Stepwise changes to an antibody Fv modelled against L-dopachrome isomerase

The target was L-dopachrome isomerase from Hexamitinae.

Target sequence (residues written without a prefix): MPCAIIHSNVNIDQAKSDQLTSEISRVIAKCADKPEAYVMVGYQHVVSLAFGGSNQPAAFVELSSIGALDPDKNKTMSQQISQKFAELLSIDGSRVYVTFTEVKPSNWGFNGTTF

Starting Fv (heavy chain H: and light chain L:, each numbered sequentially): VH: EVQLQESGPSLVKPSQTLSLTCSVTGDSVTSDFWSWIRKFPGNKLEYMGYIFEAGSTEYHPSLKSRISITRDTSKNQYYLQLNSVTTEDTATYYCASFQSSVWGAGTTVTVSS VL: DIVLTQSPATLSVTPGDSVSLSCRASQSVSESLHWYQQKSHESPRLLIKYADDLMSGIPSRFSGSGSGTDFTLSINSVETEDFGMYFCQQAKGYILTFGGGTKLEIK

Backbone model:
């Protein structure tokens, strides 16, 4: 049950957004070893996003998951997610933050109930 | 090391309920998705459904009207109930972990008069 | 449901031959396709996850490839221990499905 919301000051069209979210969804599903049907990825354009005092291209990814978060998996996801931003949006990895938050199954609603 | 073991009857009469138990050792029944899978004569495999960490379930659409997967966290077990069985439910039944692909040894259930 | 079609249904080979087994999905499953081996009177054994990730302890003569709808399991130089059933399984959808299997048998 991973969910990732991407915040970036790079304004992209629907086609590019769909490509990015689809590719990040596959990265998360594989690294977290979760069925991709339960993976959610969203892209939110942020008009201004300062990092290091600069509004140059940057991104912040809030990744929440029920389990499947450990130091090795988090490192792998950070590496592969940053690579997608470099490839698709030309955002350098030094300007990408990813946070990883564990969520208890009972705190994660789905289909009118919890996990 | 995660280990799974099925238990239950090897023979069930048509129209009765098939009830199986999976005993989980080496992990908590609340720490993963746990599934029931069956192999028919002729080697066809069917994912029957699974139970999530919090106890909700997802079932194969063809079984939804007659399947129930439940658990007992104090015994570290999860269960299959399949109602109104027919000879077409004759199969080897496996419990399996969703992600680690650890399988039990399987239990053969024959549905016959 | 995502239907997986495996071909051939039976493949008869001599030890030492190299073989390829096919799995085709009714819709894209991206890379979420796993391969299992099942020998007589044994439970299935996971060989490959996510199309091409060989599991620890599986001989390197096994390999996988493909993405989307078309996937292949390859065995270079089949050994006598490799005979049995091979299944593909998709993990993209809510309900997981298996292919019909390929029986690898001695010629």
């Amino acid at each position: 049950m991973p969910c990732a919301i991407i915040h970036s000051n790079v304004n992209i069209d629907q086609a590019k957004s769909d490509q990015l979210t689809s590719e990040i969804s596959r990265v998360i599903a594989k690294c977290a070893d979760k069925p991709e049907a339960y993976v959610m990825v969203g892209y939110q354009h942020v008009v201004s996003l300062a990092f290091g005092g600069s509004n140059q291209p940057a991104a912040f990814v809030e990744l929440s998951s029920i389990g499947a978060l450990d130091p090795d998996k988090n490192k792998t996801m950070s590496q592969q997610i940053s690579q997608k931003f470099a490839e698709l949006l030309s955002i350098d990895g030094s300007r990408v933050y990813v946070t990883f938050t564990e969520v208890k199954p009972s705190n994660w609603g789905f289909n009118g109930t919890t996990f | 090391e995660v280990q799974l073991q099925e238990s239950g009857p090897s023979l069930v009469k048509p129209s009765q309920t098939l009830s199986l138990t999976c005993s989980v050792t080496g992990d908590s029944v609340t720490s993963d998705f746990w599934s029931w899978i069956r192999k028919f004569p002729g080697n066809k495999l069917e994912y029957m459904g699974y139970i999530f960490e919090a106890g909700s379930t997802e079932y194969h659409p063809s079984l939804k009207s007659r399947i129930s997967i439940t658990r007992d966290t104090s015994k570290n077990q999860y269960y299959l109930q399949l109602n109104s069985v027919t000879t077409e439910d004759t199969a080897t039944y496996y419990c399996a972990s969703f992600q680690s692909s650890v399988w039990g040894a399987g239990t053969t259930v024959t549905v016959s008069s | 449901d995502i239907v997986l079609t495996q071909s051939p249904a039976t493949l008869s080979v001599t030890p030492g031959d190299s073989v390829s087994l096919s799995c085709r999905a009714s819709q894209s499953v991206s890379e979420s396709l796993h391969w299992y081996q099942q020998k007589s009177h044994e439970s299935p054994r996971l060989l490959i996850k996510y199309a091409d990730d060989l599991m620890s302890g599986i001989p390197s003569r096994f390999s996988g490839s493909g993405s989307g709808t078309d996937f292949t399991l390859s065995i270079n130089s089949v050994e006598t221990e490799d005979f049995g059933m091979y299944f593909c399984q998709q993990a993209k959808g809510y309900i997981l499905t298996f292919g019909g299997g390929t029986k690898l048998e001695i010629k």

All structures and outcomes here were computed predictions, not laboratory measurements.

Trial 1 made the change H:Y50I in CDR-H2, and predicted affinity diminished relative to the starting design, which remained the reference. The tyrosine had hydrogen-bonded to target Y38, something isoleucine's side chain cannot do. The variant could not be placed reliably on the target, so the cause of the loss was uncertain.

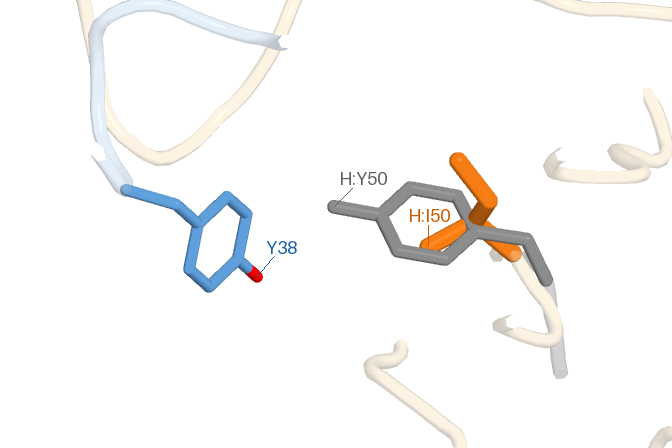
H:Y50I beside target Y38, with the old side chain gray, the new one orange and target residues blue. Here and below, any dashes link polar atoms that lie close in one sampled model; a bond that most other predictions lack is treated as absent in the text.

Trial 2 combined H:F52K, H:A54K and H:F98Y, and the predicted verdict was worse binding. H:F52 had rested against M1, Y38 and F115, H:A54 against P105 and F115, and H:F98 against P35. Two lysines plausibly suited this largely nonpolar surface poorly, but no dependable model of the complex emerged.

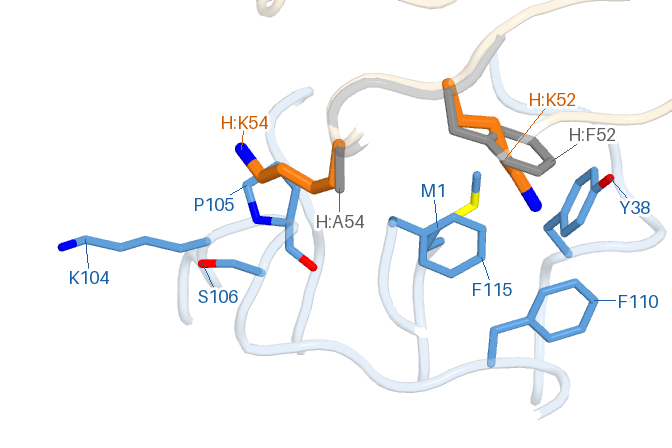
H:A54K and H:F52K, laid onto the earlier design's pose, near target M1, Y38, P105 and F115.

In trial 3, after H:F52P, H:G55L and H:F98Y, predicted binding deteriorated. The binding mode was again unresolved. Proline removed the aromatic ring covering M1, Y38 and F115, and replacing a glycine that only grazed F115 may have strained CDR-H2. H:F98Y appeared in both this trial and trial 2, but never alone.

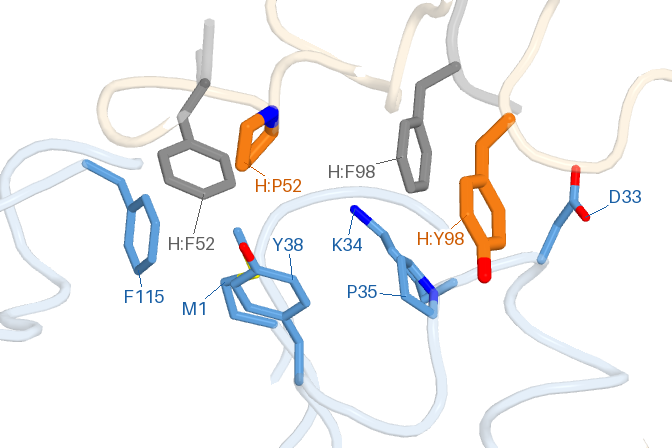
H:F52P and H:F98Y near target M1, P35, Y38 and F115.

Trial 4, H:F33W in CDR-H1, gave much tighter computed binding and became the reference. Tryptophan kept the phenylalanine's contacts with M1 and P35 and also reached Y38, suggesting that the larger ring filled this patch better. Nearby polar contacts rearranged, with H:E58 replacing H:Y50 as the hydrogen-bond partner of Y38. That particular H:Y50 bond therefore seemed dispensable.

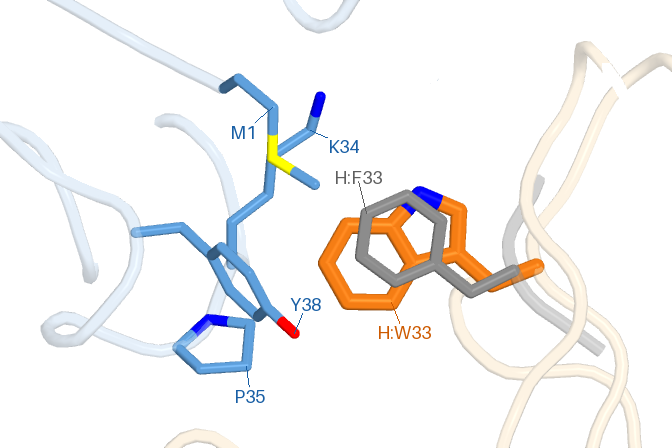
H:F33W among target M1, K34, P35 and Y38.

Trial 5 introduced H:E53D, H:S101Y and L:A91V, whose net effect was to reduce predicted binding, so they were not kept. The shorter H:D53 gave up most of the glutamate's packing against P105. However, H:Y101 gained packing and a hydrogen bond with D33, and L:V91 gained a backbone hydrogen bond with E36. The contacts did not clearly explain the loss.

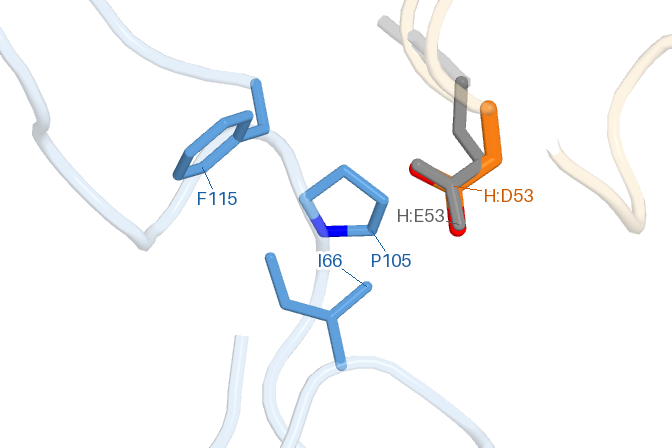
H:E53D near target I66, P105 and F115.

Trial 6 tested L:L96F in CDR-L3. Predicted affinity was retained, and the reference stood. Phenylalanine lay against P35, which leucine had only brushed, and H:W33 added contact with K34. The extra packing brought no evident benefit, perhaps because H:W33 and H:F98 already covered P35.

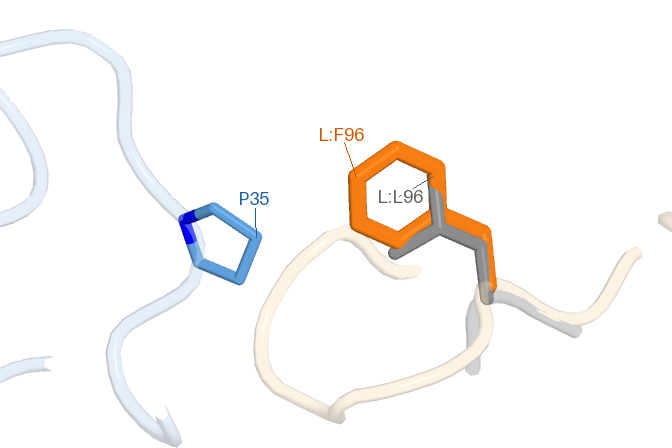
L:L96F beside target P35.

For trial 7, comprising H:A54G, L:S30N and L:S32N, the modelled verdict was improved binding, and all three changes were carried forward. In CDR-L1, L:S30 had simply lain against R26 and L:S32 had lacked a stable contact. Both asparagines hydrogen-bonded to E36, and L:N30 also to R26, consistent with an amide's ability to both donate and accept hydrogen bonds. H:G54 lost the alanine's packing on P105 and its backbone bond to F115. The asparagines were thus the likelier source of the gain, although neither was tested alone.

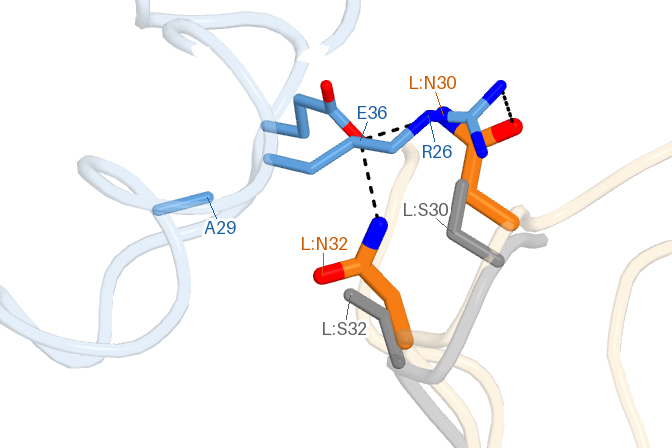
L:S30N and L:S32N near target R26, A29 and E36.

In trial 8, predicted binding after H:S56R, H:F98L and L:Y50T remained comparable, leaving the reference unchanged. H:R56 kept the serine's contact with F115 and reached F110, packing against it and hydrogen-bonding to its backbone. H:L98 largely withdrew from P35, while L:T50 retained contact with K30 but lost the tyrosine's bonds to D33 and the A29 backbone. Gains and losses may have cancelled.

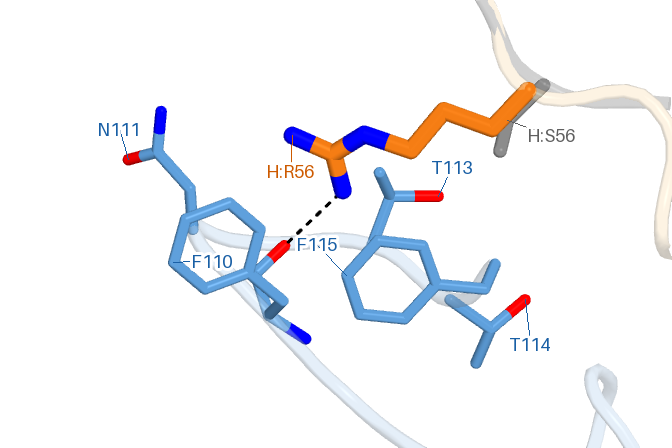
H:S56R near target F110, T114 and F115.

Trial 9, with L:N30D, L:N32Y and L:A91M, gave weaker computed binding and was not kept. L:Y32 preserved a hydrogen bond to E36 and added packing from A29 to E36, including K30, and L:M91 lay against D33, K34 and P35. However, L:D30 lost both of the asparagine's hydrogen bonds and put a negative charge near E36, and the salt bridge from L:D53 to K30 disappeared. These electrostatic costs may have outweighed the added packing.

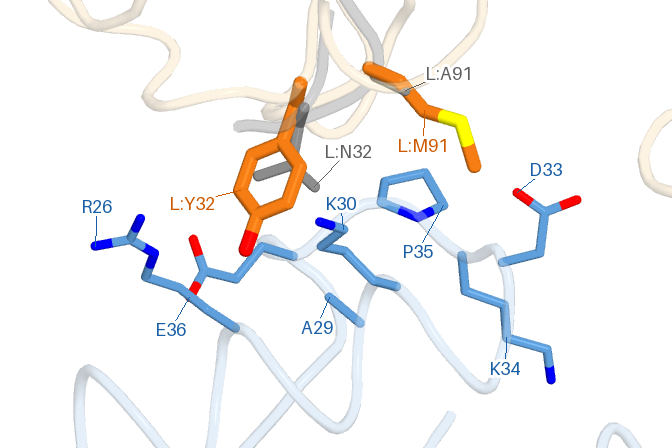
L:N32Y and L:A91M near target A29, K30, D33, K34, P35 and E36.

Trial 10 made H:E53D, H:G55A and L:N32D, which together sharply reduced predicted binding and were discarded. H:D53 gained a salt bridge with K34 and contact with I66, whereas H:A55 lost the glycine's faint contact with F115, and H:S56 also left F115. L:D32 exchanged a hydrogen bond to E36 for a like-charge approach. As in trial 9, repulsion from E36 was a plausible contributor, though the heavy-chain changes could have shared the cost.

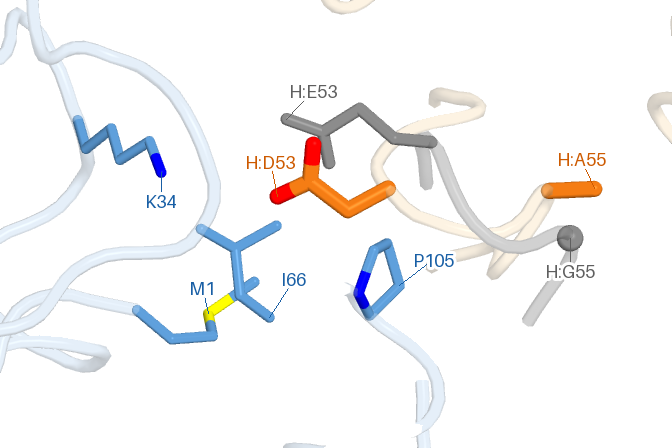
H:E53D and H:G55A near target M1, K34, I66 and P105.

Trial 11 joined H:F52M, H:S101Y and L:A91V. Predicted affinity improved, and this design became the reference. The flexible, nonpolar H:M52 kept contact with M1 and F115 but released Y38, whose hydrogen-bond partner switched back from H:E58 to H:Y50. In CDR-H3, H:Y101 packed against and hydrogen-bonded to D33, where serine had made no lasting contact. L:V91, like alanine, stayed marginal. Because H:S101Y and L:A91V had also been in the weaker trial 5, their value may have depended on the accompanying changes.

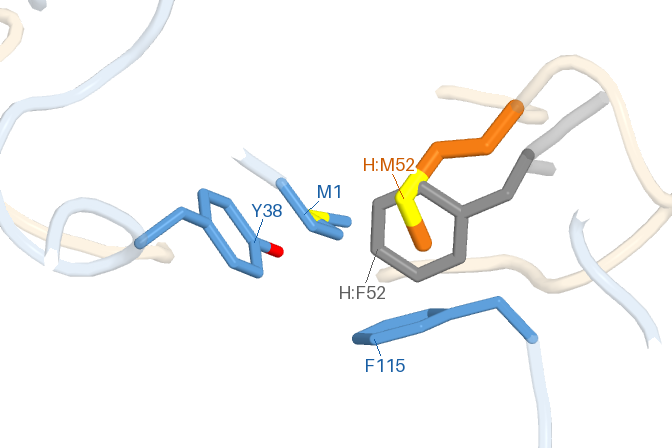
H:F52M near target M1, Y38 and F115.

For trial 12, with H:W33E, H:M52V and L:G93Y, the predicted verdict was far worse binding, and the reference stood. No reliable complex was obtained. Glutamate replaced the ring that had spanned M1, K34, P35 and Y38, a likely cost given trial 4. The shorter valine might also have fallen short of M1 and F115, and tyrosine might have crowded P35 and A37, which the glycine had skimmed.

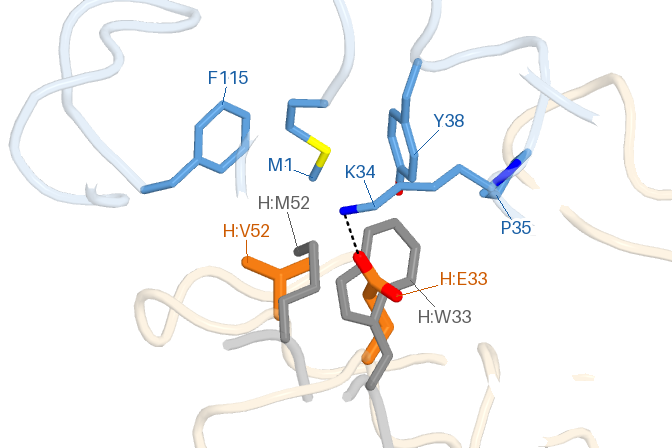
H:W33E and H:M52V near target M1, K34, P35, Y38 and F115.

In trial 13, after L:E31Y, L:Y50Q and L:D52H, modelled binding stayed similar, and the changes were not kept. L:Y31 replaced a salt bridge to R26 with packing, L:H52 lost the salt bridge to K30, and L:N30 left R26. L:Q50 touched only K30, without the tyrosine's backbone bonds to A29 and K34. The contacts did not explain why these losses were tolerated.

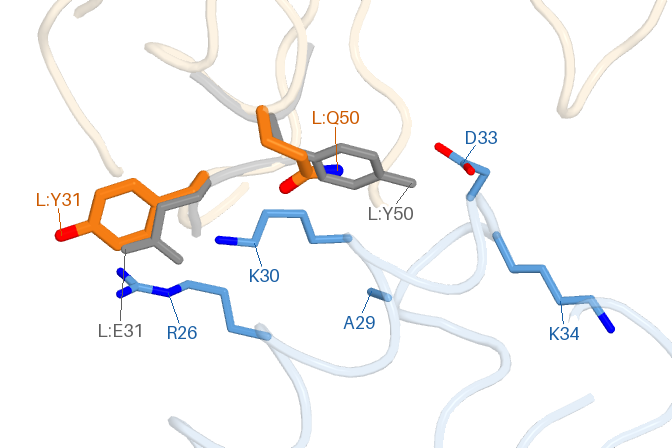
L:Y50Q and L:E31Y near target R26, A29, K30, D33 and K34.

Trial 14, H:E53P, gave essentially unaltered computed binding and did not displace the reference. The glutamate had only glancing contacts with K34, I66, G67 and P105, and proline kept just that with P105. In this background the position appeared peripheral, with no need for a charge.

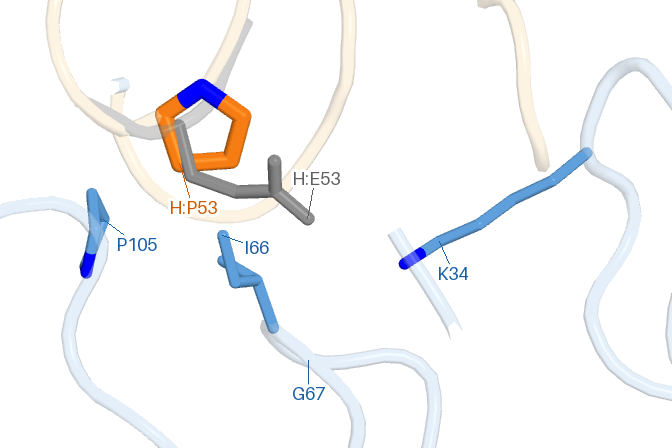
H:E53P near target K34, I66, G67 and P105.

Trial 15 applied H:S56F, L:Y50R and L:D52V, which left predicted binding about as it was and were not adopted. H:F56 added F110 to the serine's contact with F115. L:R50 formed a salt bridge with D33 and kept the backbone bond to K34 but lost A29, while L:V52 gave up the salt bridge to K30. As in trial 8, reaching F110 produced no net gain alongside the other changes.

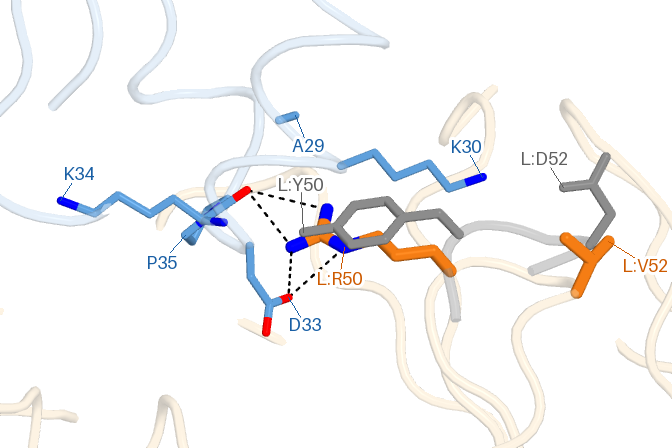
L:Y50R and L:D52V near target A29, K30, D33 and K34.

Trial 16 combined H:G54F, H:Q99R and L:Y50N, and predicted affinity diminished greatly. H:F54 gained packing on I66 and P105, but H:S56 left F115. H:R99 still contacted D33, as glutamine had, yet brought positive charge close to K34, and H:Y101 lost its packing on D33. L:N50 kept only K30. Since threonine and glutamine had done likewise at L:50 without a net loss, repulsion at H:99 or bulk at H:54 seemed the likelier cause.

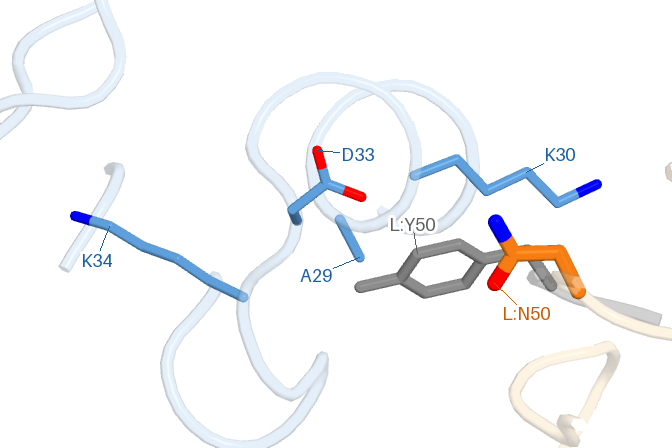
L:Y50N near target A29, K30, D33 and K34.

The best design was that of trial 11, carrying H:F33W, H:F52M, H:A54G, H:S101Y, L:S30N, L:S32N and L:A91V. It had a confidently modelled interface and was predicted to bind far better than the starting design.

Final sequence: VH: EVQLQESGPSLVKPSQTLSLTCSVTGDSVTSDWWSWIRKFPGNKLEYMGYIMEGGSTEYHPSLKSRISITRDTSKNQYYLQLNSVTTEDTATYYCASFQSYVWGAGTTVTVSS VL: DIVLTQSPATLSVTPGDSVSLSCRASQSVNENLHWYQQKSHESPRLLIKYADDLMSGIPSRFSGSGSGTDFTLSINSVETEDFGMYFCQQVKGYILTFGGGTKLEIK

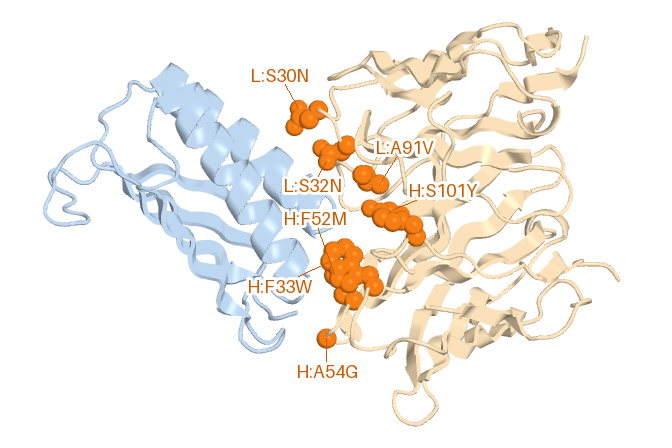
The final complex, with the target pale blue, the binder pale orange and side chains differing from the start shown as orange spheres.

Overall, the predictions favored nonpolar cover over target M1, P35, Y38 and F115. Tryptophan at H:33 was the only gain traced to a single change, and it was flanked by methionine or phenylalanine at H:52, H:F98 on P35, and tyrosines at H:50 and L:94 beside Y38. Along the charged stretch from R26 to E36, they favored hydrogen-bonding side chains without charge: asparagines at L:30 and L:32 facing E36 and, in the final combination, H:Y101 on D33. Salt bridges from L:K49, L:E31 and L:D52 to D33, R26 and K30, respectively, completed the interface, although the last two could be lost without a net penalty. H:53, H:56, L:50 and L:96 accepted some substitution. The predictions disfavored isoleucine at H:50 and, on evidence from combined changes only, charged residues at H:33 or H:52, large residues at H:54, replacement of H:G55, acids beside E36 and arginine at H:99 beside K34.